Q: The target is a cyclic-di-AMP receptor, or possibly one domain of it, with this sequence: MKLLVAVVQDKDSNRLSNALVEANFQATKLASTGGFLKAGSTTFLIGVEDEQVDEVKKVIQENCKTREQLVAPVSPMGGNADSYVPYPVEVQVGGATVFQLNVEEFEKY

The starting design is an 80-residue minibinder: SRKEKLVREAKRLAKEIIRKAEEKMAEAPDDYEELKELREMMIMAEALAEAAEAAKEQGFSESVIKALKRGLERILKMVS

Backbone model:
């Protein structure tokens, strides 16, 4: 039995949750705790049988798209921060990061 | 409790992963692919530790919390 930990953008959280329910997968959406690195992300715990792993990964991939977002870069300038000019750059945001684990069971007591 | 001990250990592992990843990022600040991989490891470490606490609070078995901790141990090896 596998445990998938999926970190997804908040924008995709409801869509993914609905898709997992519709596919009859056991998933738990965890409340965001507001960690620096995860800000704006939702974490899912998904317990699946080994033969279902590829199907769940497809569901995640189909519902969690990588997005590009314009952000102002912060660039250290060689010793003179007063003269830098931020330009918007397109950066990749969104998508899902999935970590696969072995687990004996996915049960609540 | 045993679950509480496992959660504390998971949080300790996540902090160590983040510290080591930050050290490596400082050693190669212009290697974009490595910086991206290190940041993803840091994000997942934070997620796994938070997942361990939430799993305890939501009444998941010790087996789930142990698996999350083992995941953190694997990431620590990758960043070390």
């Amino acid at each position: 039995m596998k445990l998938l930990v999926a970190v997804v953008q908040d924008k995709d959280s409801n869509r993914l949750s609905n898709a997992l329910v519709e596919a009859n997968f056991q998933a738990t959406k965890l409340a965001s705790t507001g960690g620096f690195l995860k800000a704006g992300s939702t974490t899912f715990l998904i317990g699946v049988e080994d033969e279902q792993v590829d199907e769940v990964k497809k569901v995640i991939q189909e519902n969690c798209k990588t997005r590009e977002q314009l952000v102002a870069p912060v660039s250290p300038m060689g010793g003179n921060a007063d003269s830098y000019v931020p330009y918007p750059v397109e950066v990749q945001v969104g998508g899902a990061t999935v970590f696969q684990l072995n687990v004996e069971e996915f049960e609540k007591y | 409790s045993r679950k509480e001990k496992l959660v504390r250990e998971a949080k300790r592992l996540a902090k160590e992963i983040i510290r080591k990843a930050e050290e490596k990022m400082a050693e190669a600040p212009d290697d974009y692919e490595e910086l991206k991989e290190l940041r993803e490891m840091m994000i997942m470490a934070e997620a796994l530790a938070e997942a361990a606490e939430a799993a305890k609070e939501q009444g998941f078995s010790e087996s789930v919390i142990k698996a999350l901790k083992r995941g953190l141990e694997r990431i620590l090896k990758m960043v070390s």

How does it sit?

A: Its second and third helices lie across the target's strands, covering L3, V5, V7 and F99. Helix 2 also meets the target's loop at G35 to K38, while the binder's loop before helix 3 pairs backbones with target E107 and Y109. Every structure and outcome here is computed, not measured. Each candidate changes the binder and is compared with the parent, the best design so far.

Q: In the starting design, A47 touches target K38, and L48 rests on target V5 and F99. What happens with A47F and L48V?

A: The candidate comes out behind in the prediction. F47 reaches target V7 and L37, but V48 has no lasting contact and the binder shifts. Added bulk beside a shortened side chain may spoil the fit.

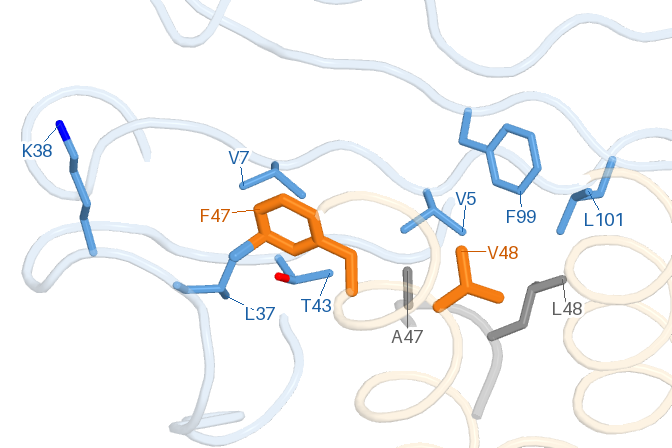
A47F and L48V near target V5, V7, L37 and F99, with old side chains gray, new ones orange and target residues blue. Dashes in these pictures mark polar contacts in a single prediction; the text goes by what most predictions agree on, which may be fewer bonds.

Q: E46 hydrogen-bonds to the backbone of target L37 and K38, and A67 touches target V103. How do E46D and A67L fare?

A: They fall far behind in the prediction. The shorter D46 bonds to target F36 and L37 instead, and L67 meets target L101. The binder moves, losing E50's salt bridge to target K38 and G59's backbone bond to target Y109. Either change could be responsible.

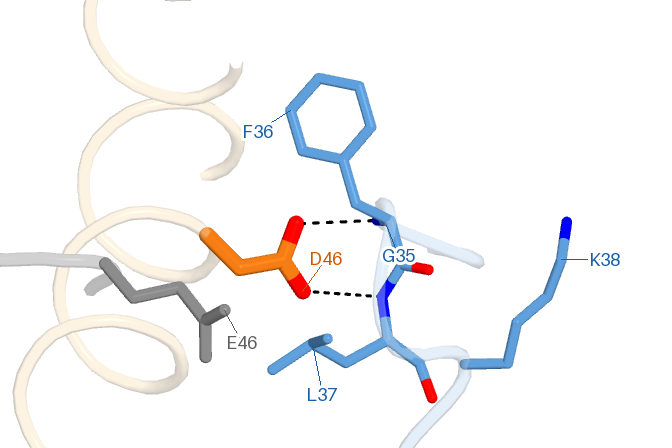
E46D with target G35, F36, L37 and K38.

Q: What about A54Q and I75L? A54 lies against target L30, and I75 against target F99.

A: This pair comes out ahead in the prediction and becomes the parent. Q54 keeps that contact and adds a hydrogen bond to target A31's backbone, while L75 stays on target F99. Binder Q58 also gains a bond to target K108. Glutamine's reach and amide plausibly help, though neither change appears alone.

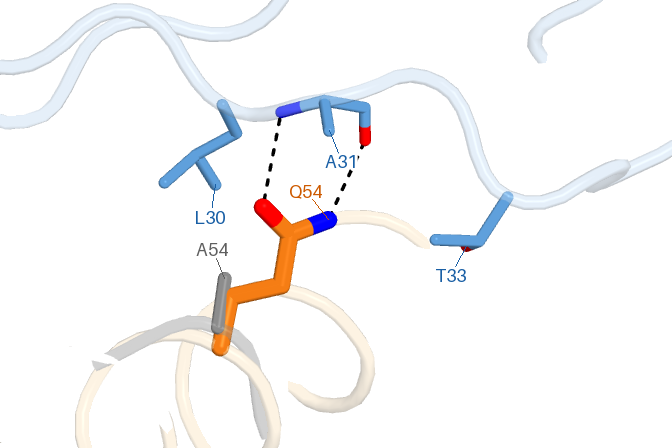
A54Q with target L30, A31 and T33.

Q: E50 hydrogen-bonds to target T33 and forms a salt bridge with target K38, while A67 touches target V103. What do E50W and A67H do?

A: The prediction puts them far behind. H67 bonds to the backbone of target N102 and E104, and W50 to that of target A31. But tryptophan cannot make the salt bridge, and binder E46 and A47 also lose target K38. Releasing that lysine probably outweighs the new bonds.

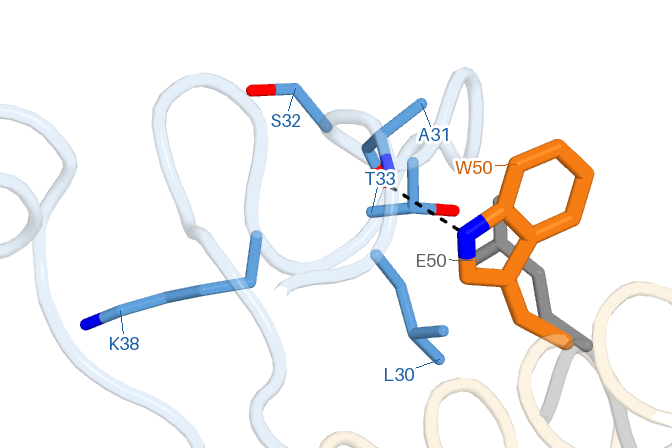
E50W with target L30, A31, T33 and K38.

Q: In the parent, S61 hydrogen-bonds to target E105 and pairs backbones with target E107, and S63 bonds to target E104's backbone. What of S61R and S63H?

A: They come out behind in the prediction. R61 gains a salt bridge to target E105 and H63 bonds to that residue's backbone, but the pairing with E107 disappears. Binder V64 and A67 lose target F106 and V103, suggesting that the small serines let this stretch lie closer.

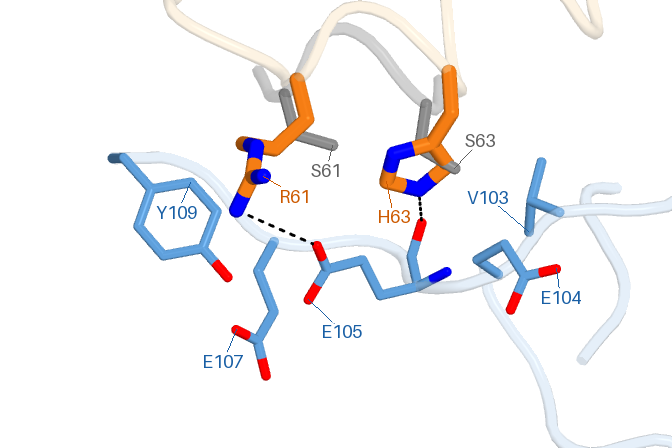
S61R and S63H with target E104, E105, E107 and Y109.

Q: M44 spans target V5, V7, T97 and F99, and Q58 bonds to target K108. How do M44I and Q58M compare?

A: They finish about level in the prediction, so the parent stays. I44 keeps only target T97 and F99, while M58 trades the hydrogen bond for contact with target T28 and L30. A loss and a gain may cancel, or both may matter little.

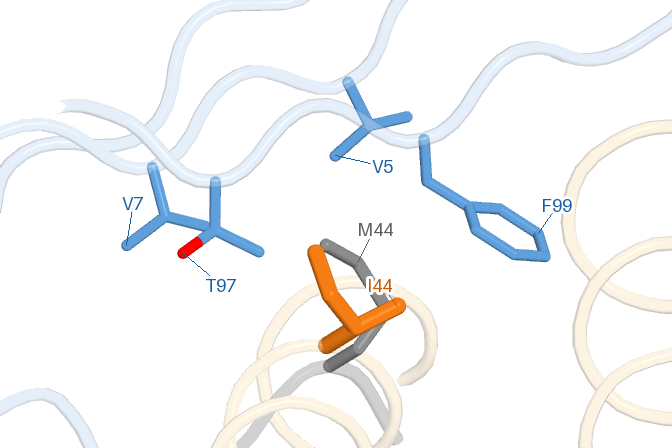
M44I with target V5, V7, T97 and F99.

Q: A51 touches target L45, and S63 bonds to target E104's backbone. What follows from A51I and S63Q?

A: The candidate lands far behind in the prediction. I51 adds target L30 and T43, and Q63 bonds to target E104 and E105. However, binder E46 loses its backbone bonds to the target, and M44 leaves target V7. The branched isoleucine may prop helix 2 away from the surface.

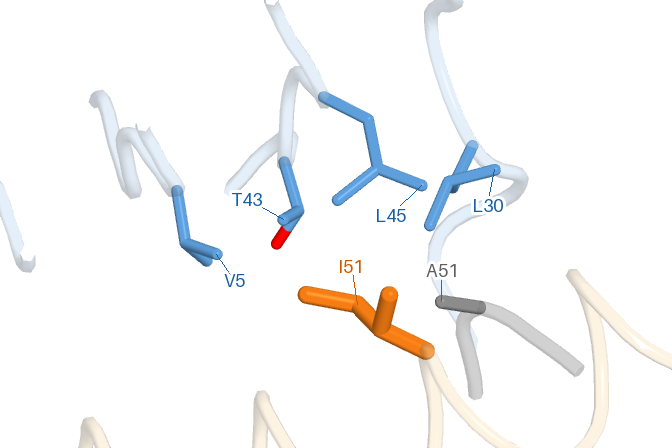
A51I with target V5, L30, T43 and L45.

Q: Now L48A and F60Q, where L48 covers target V5 and F99, and F60 lies among target T28, F106, E107 and K108?

A: That leaves the design far behind in the prediction. A48 makes no lasting contact, Q60 has only a hydrogen bond to target T28, and the binder shifts. Removing large nonpolar side chains from separate patches probably costs too much buried surface.

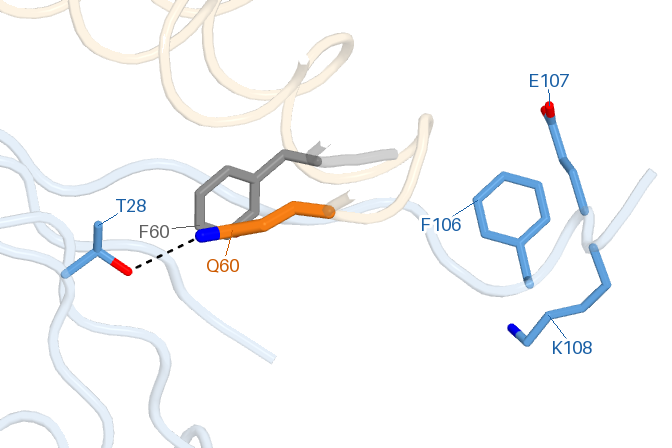
F60Q with target T28, F106, E107 and K108.

Q: E50 engages target T33 and K38, and Q58 bonds to target K108. What about E50D with Q58M?

A: The prediction puts this candidate ahead, and it becomes the parent. D50 keeps the salt bridge to target K38 while dropping the hydrogen bonds to target T33, and M58 rests on target T28. A shorter acid evidently still reaches the lysine. Q58M also appeared in the level candidate, but with a different partner, so the credit cannot be divided.

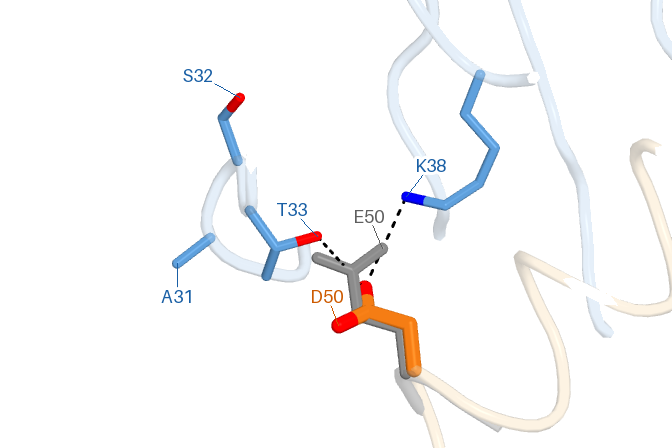
E50D with target T33 and K38.

Q: L48 sits on target V5 and F99, and L68 on target L3. Where do L48V and L68A end up?

A: Behind in the prediction. V48 retains only target V5, and A68 leaves target L3 and just grazes target L101. The smaller side chains probably leave the hydrophobic strands poorly covered.

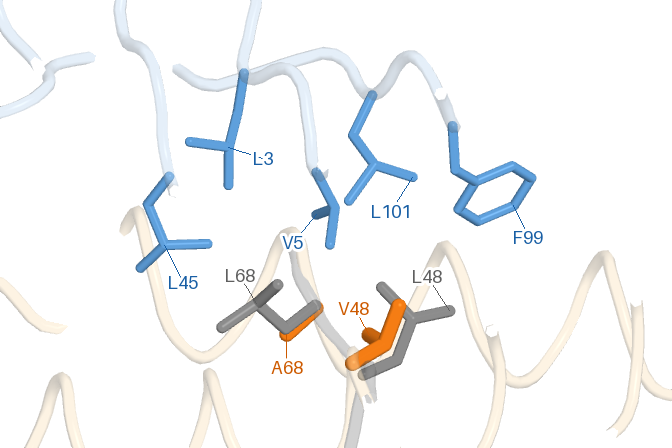
L48V and L68A with target L3, V5, F99 and L101.

Q: E46 holds the backbone of target L37 and K38, and V64 touches target F106. What happens with E46R and V64W?

A: This pair trails in the prediction. R46 loses those bonds and meets target F36, while W64 contacts target L3 and G47 in a shifted pose. Arginine cannot accept backbone hydrogen bonds as glutamate does, and tryptophan may need more room than the original placement allows.

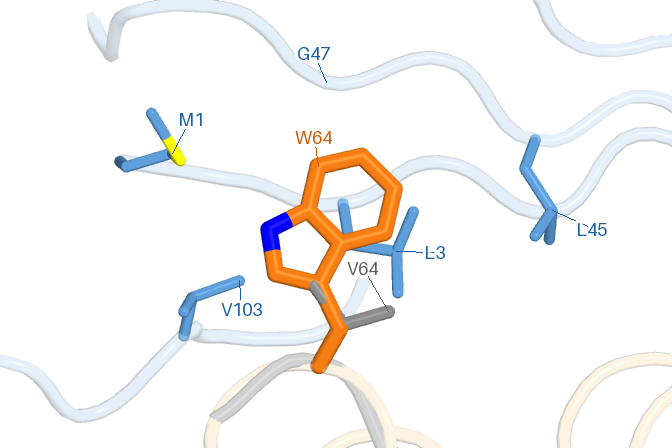
V64W with target L3, L45 and G47, the old binder laid onto the new pose.

Q: A47 touches target K38, and G59 pairs backbones with target Y109. How do A47Y and G59K do?

A: They come out behind in the prediction. K59 preserves the pairing, but Y47 reaches target V7 and the binder moves. Binder I18 and M42 lose target L37, and binder E40 nears the like-charged target E90. As with phenylalanine, a ring at position 47 may be too large.

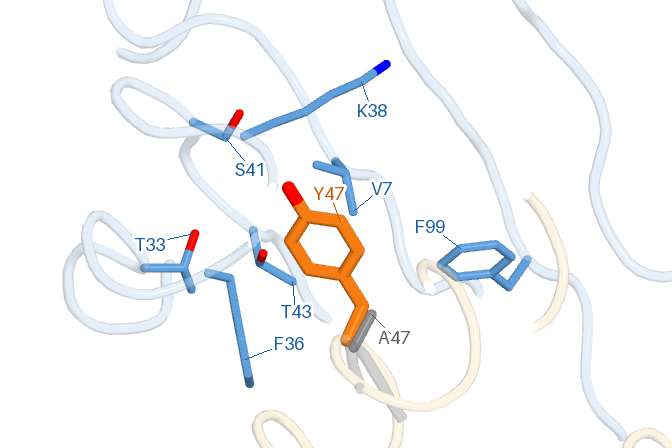
A47Y with target V7, F36 and K38, the old binder laid onto the new pose.

Q: And M44H with S61D? M44 covers target V5, V7, T97 and F99, and S61 pairs backbones with target E107.

A: The prediction places them far behind. H44 keeps only target T97 and F99, and D61 loses the pairing, merely brushing E107. Isoleucine gave up the same valine contacts in a level candidate, so histidine's polarity, or aspartate's charge beside the target's glutamates, is a likelier cause.

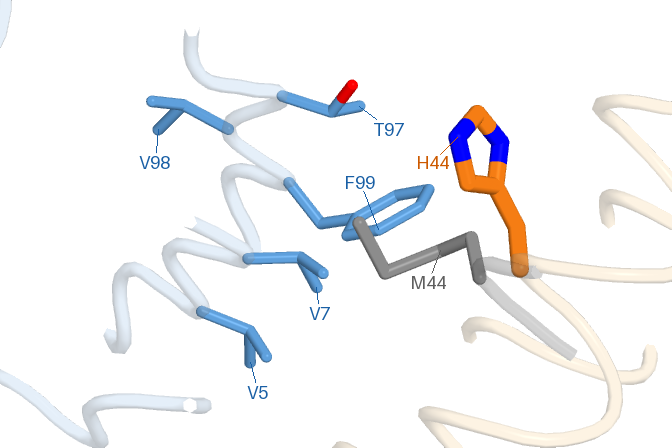
M44H with target V5, V7, T97 and F99.

Q: K15, in helix 1, has no lasting target contact, while L48 lies on target V5 and F99. What do K15P and L48M bring?

A: They come out ahead in the prediction and are carried forward. M48 keeps both contacts and P15 makes none. Binder M78 now reaches target F99, and S63 adds a bond to target E105's backbone, though A47 leaves target K38. Flexible methionine may fit better, but proline, which usually disrupts helices, could act indirectly.

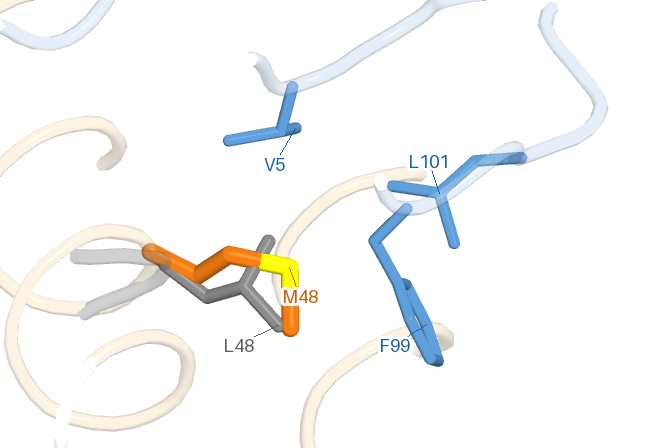
L48M with target V5, F99 and L101.

Q: Neither K24 in helix 1 nor D30 in a binder loop steadily touches the target. What about K24R and D30G?

A: The prediction is about even, and the parent stays. The replacements make no lasting contact either, which probably explains why little changes.

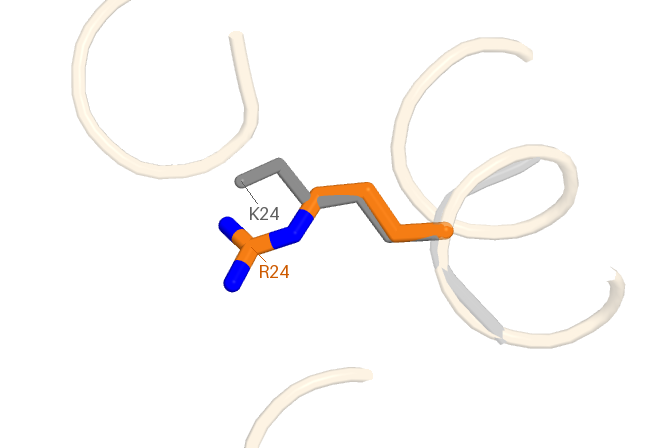
K24R, with the old binder laid onto the new pose and no target residue close enough to draw.

Q: E46 bonds to the backbone of target L37 and K38, and L68 touches target L3. How do E46N and L68F fare?

A: They fall behind in the prediction. F68 spreads over target L3, V5, L45 and L101, but N46 touches only target F36, and binder D50 loses its salt bridge. Weakening the hold on the target's loop plausibly outweighs the wider hydrophobic contact.

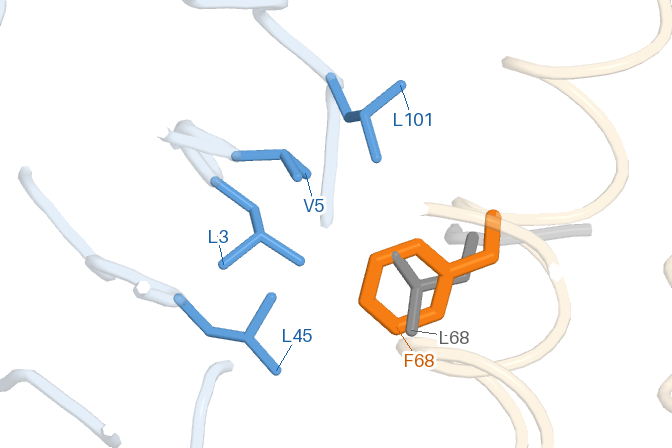
L68F with target L3, V5, L45 and L101.

Q: Which design is best overall?

A: The one carrying K15P, L48M, E50D, A54Q, Q58M and I75L. It comes out far ahead of the start in the prediction, with a confidently modelled interface: SRKEKLVREAKRLAPEIIRKAEEKMAEAPDDYEELKELREMMIMAEAMADAAEQAKEMGFSESVIKALKRGLERLLKMVS

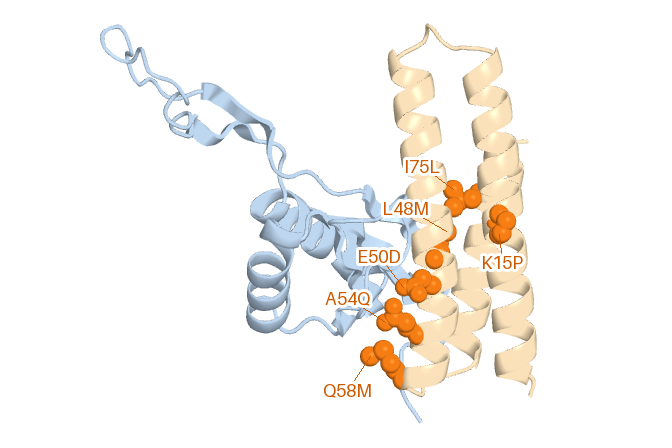
The final complex, with the target pale blue, the binder pale orange and side chains that differ from the start as orange spheres.

Q: What does this target want from a binder?

A: The predictions favor nonpolar cover for target L3, V5, V7 and F99, supplied by binder M44, M48, L68 and L75. At the target's loops, they favor glutamate at binder position 46 for the L37 and K38 backbone, an acid at 50 for K38's charge, and glutamine at 54 for A31's backbone. Along the target's final stretch, they favor binder F60 against F106, with serines at 61 and 63 allowing close backbone bonds.

Changes came in pairs, so individual effects remain inferences. Still, the predictions argue against replacing binder E46, shrinking position 48, adding bulk at 47, 51, 64 or 67, and placing an acid at 61. Extra contacts repeatedly fail to pay off in the models when existing anchors give way.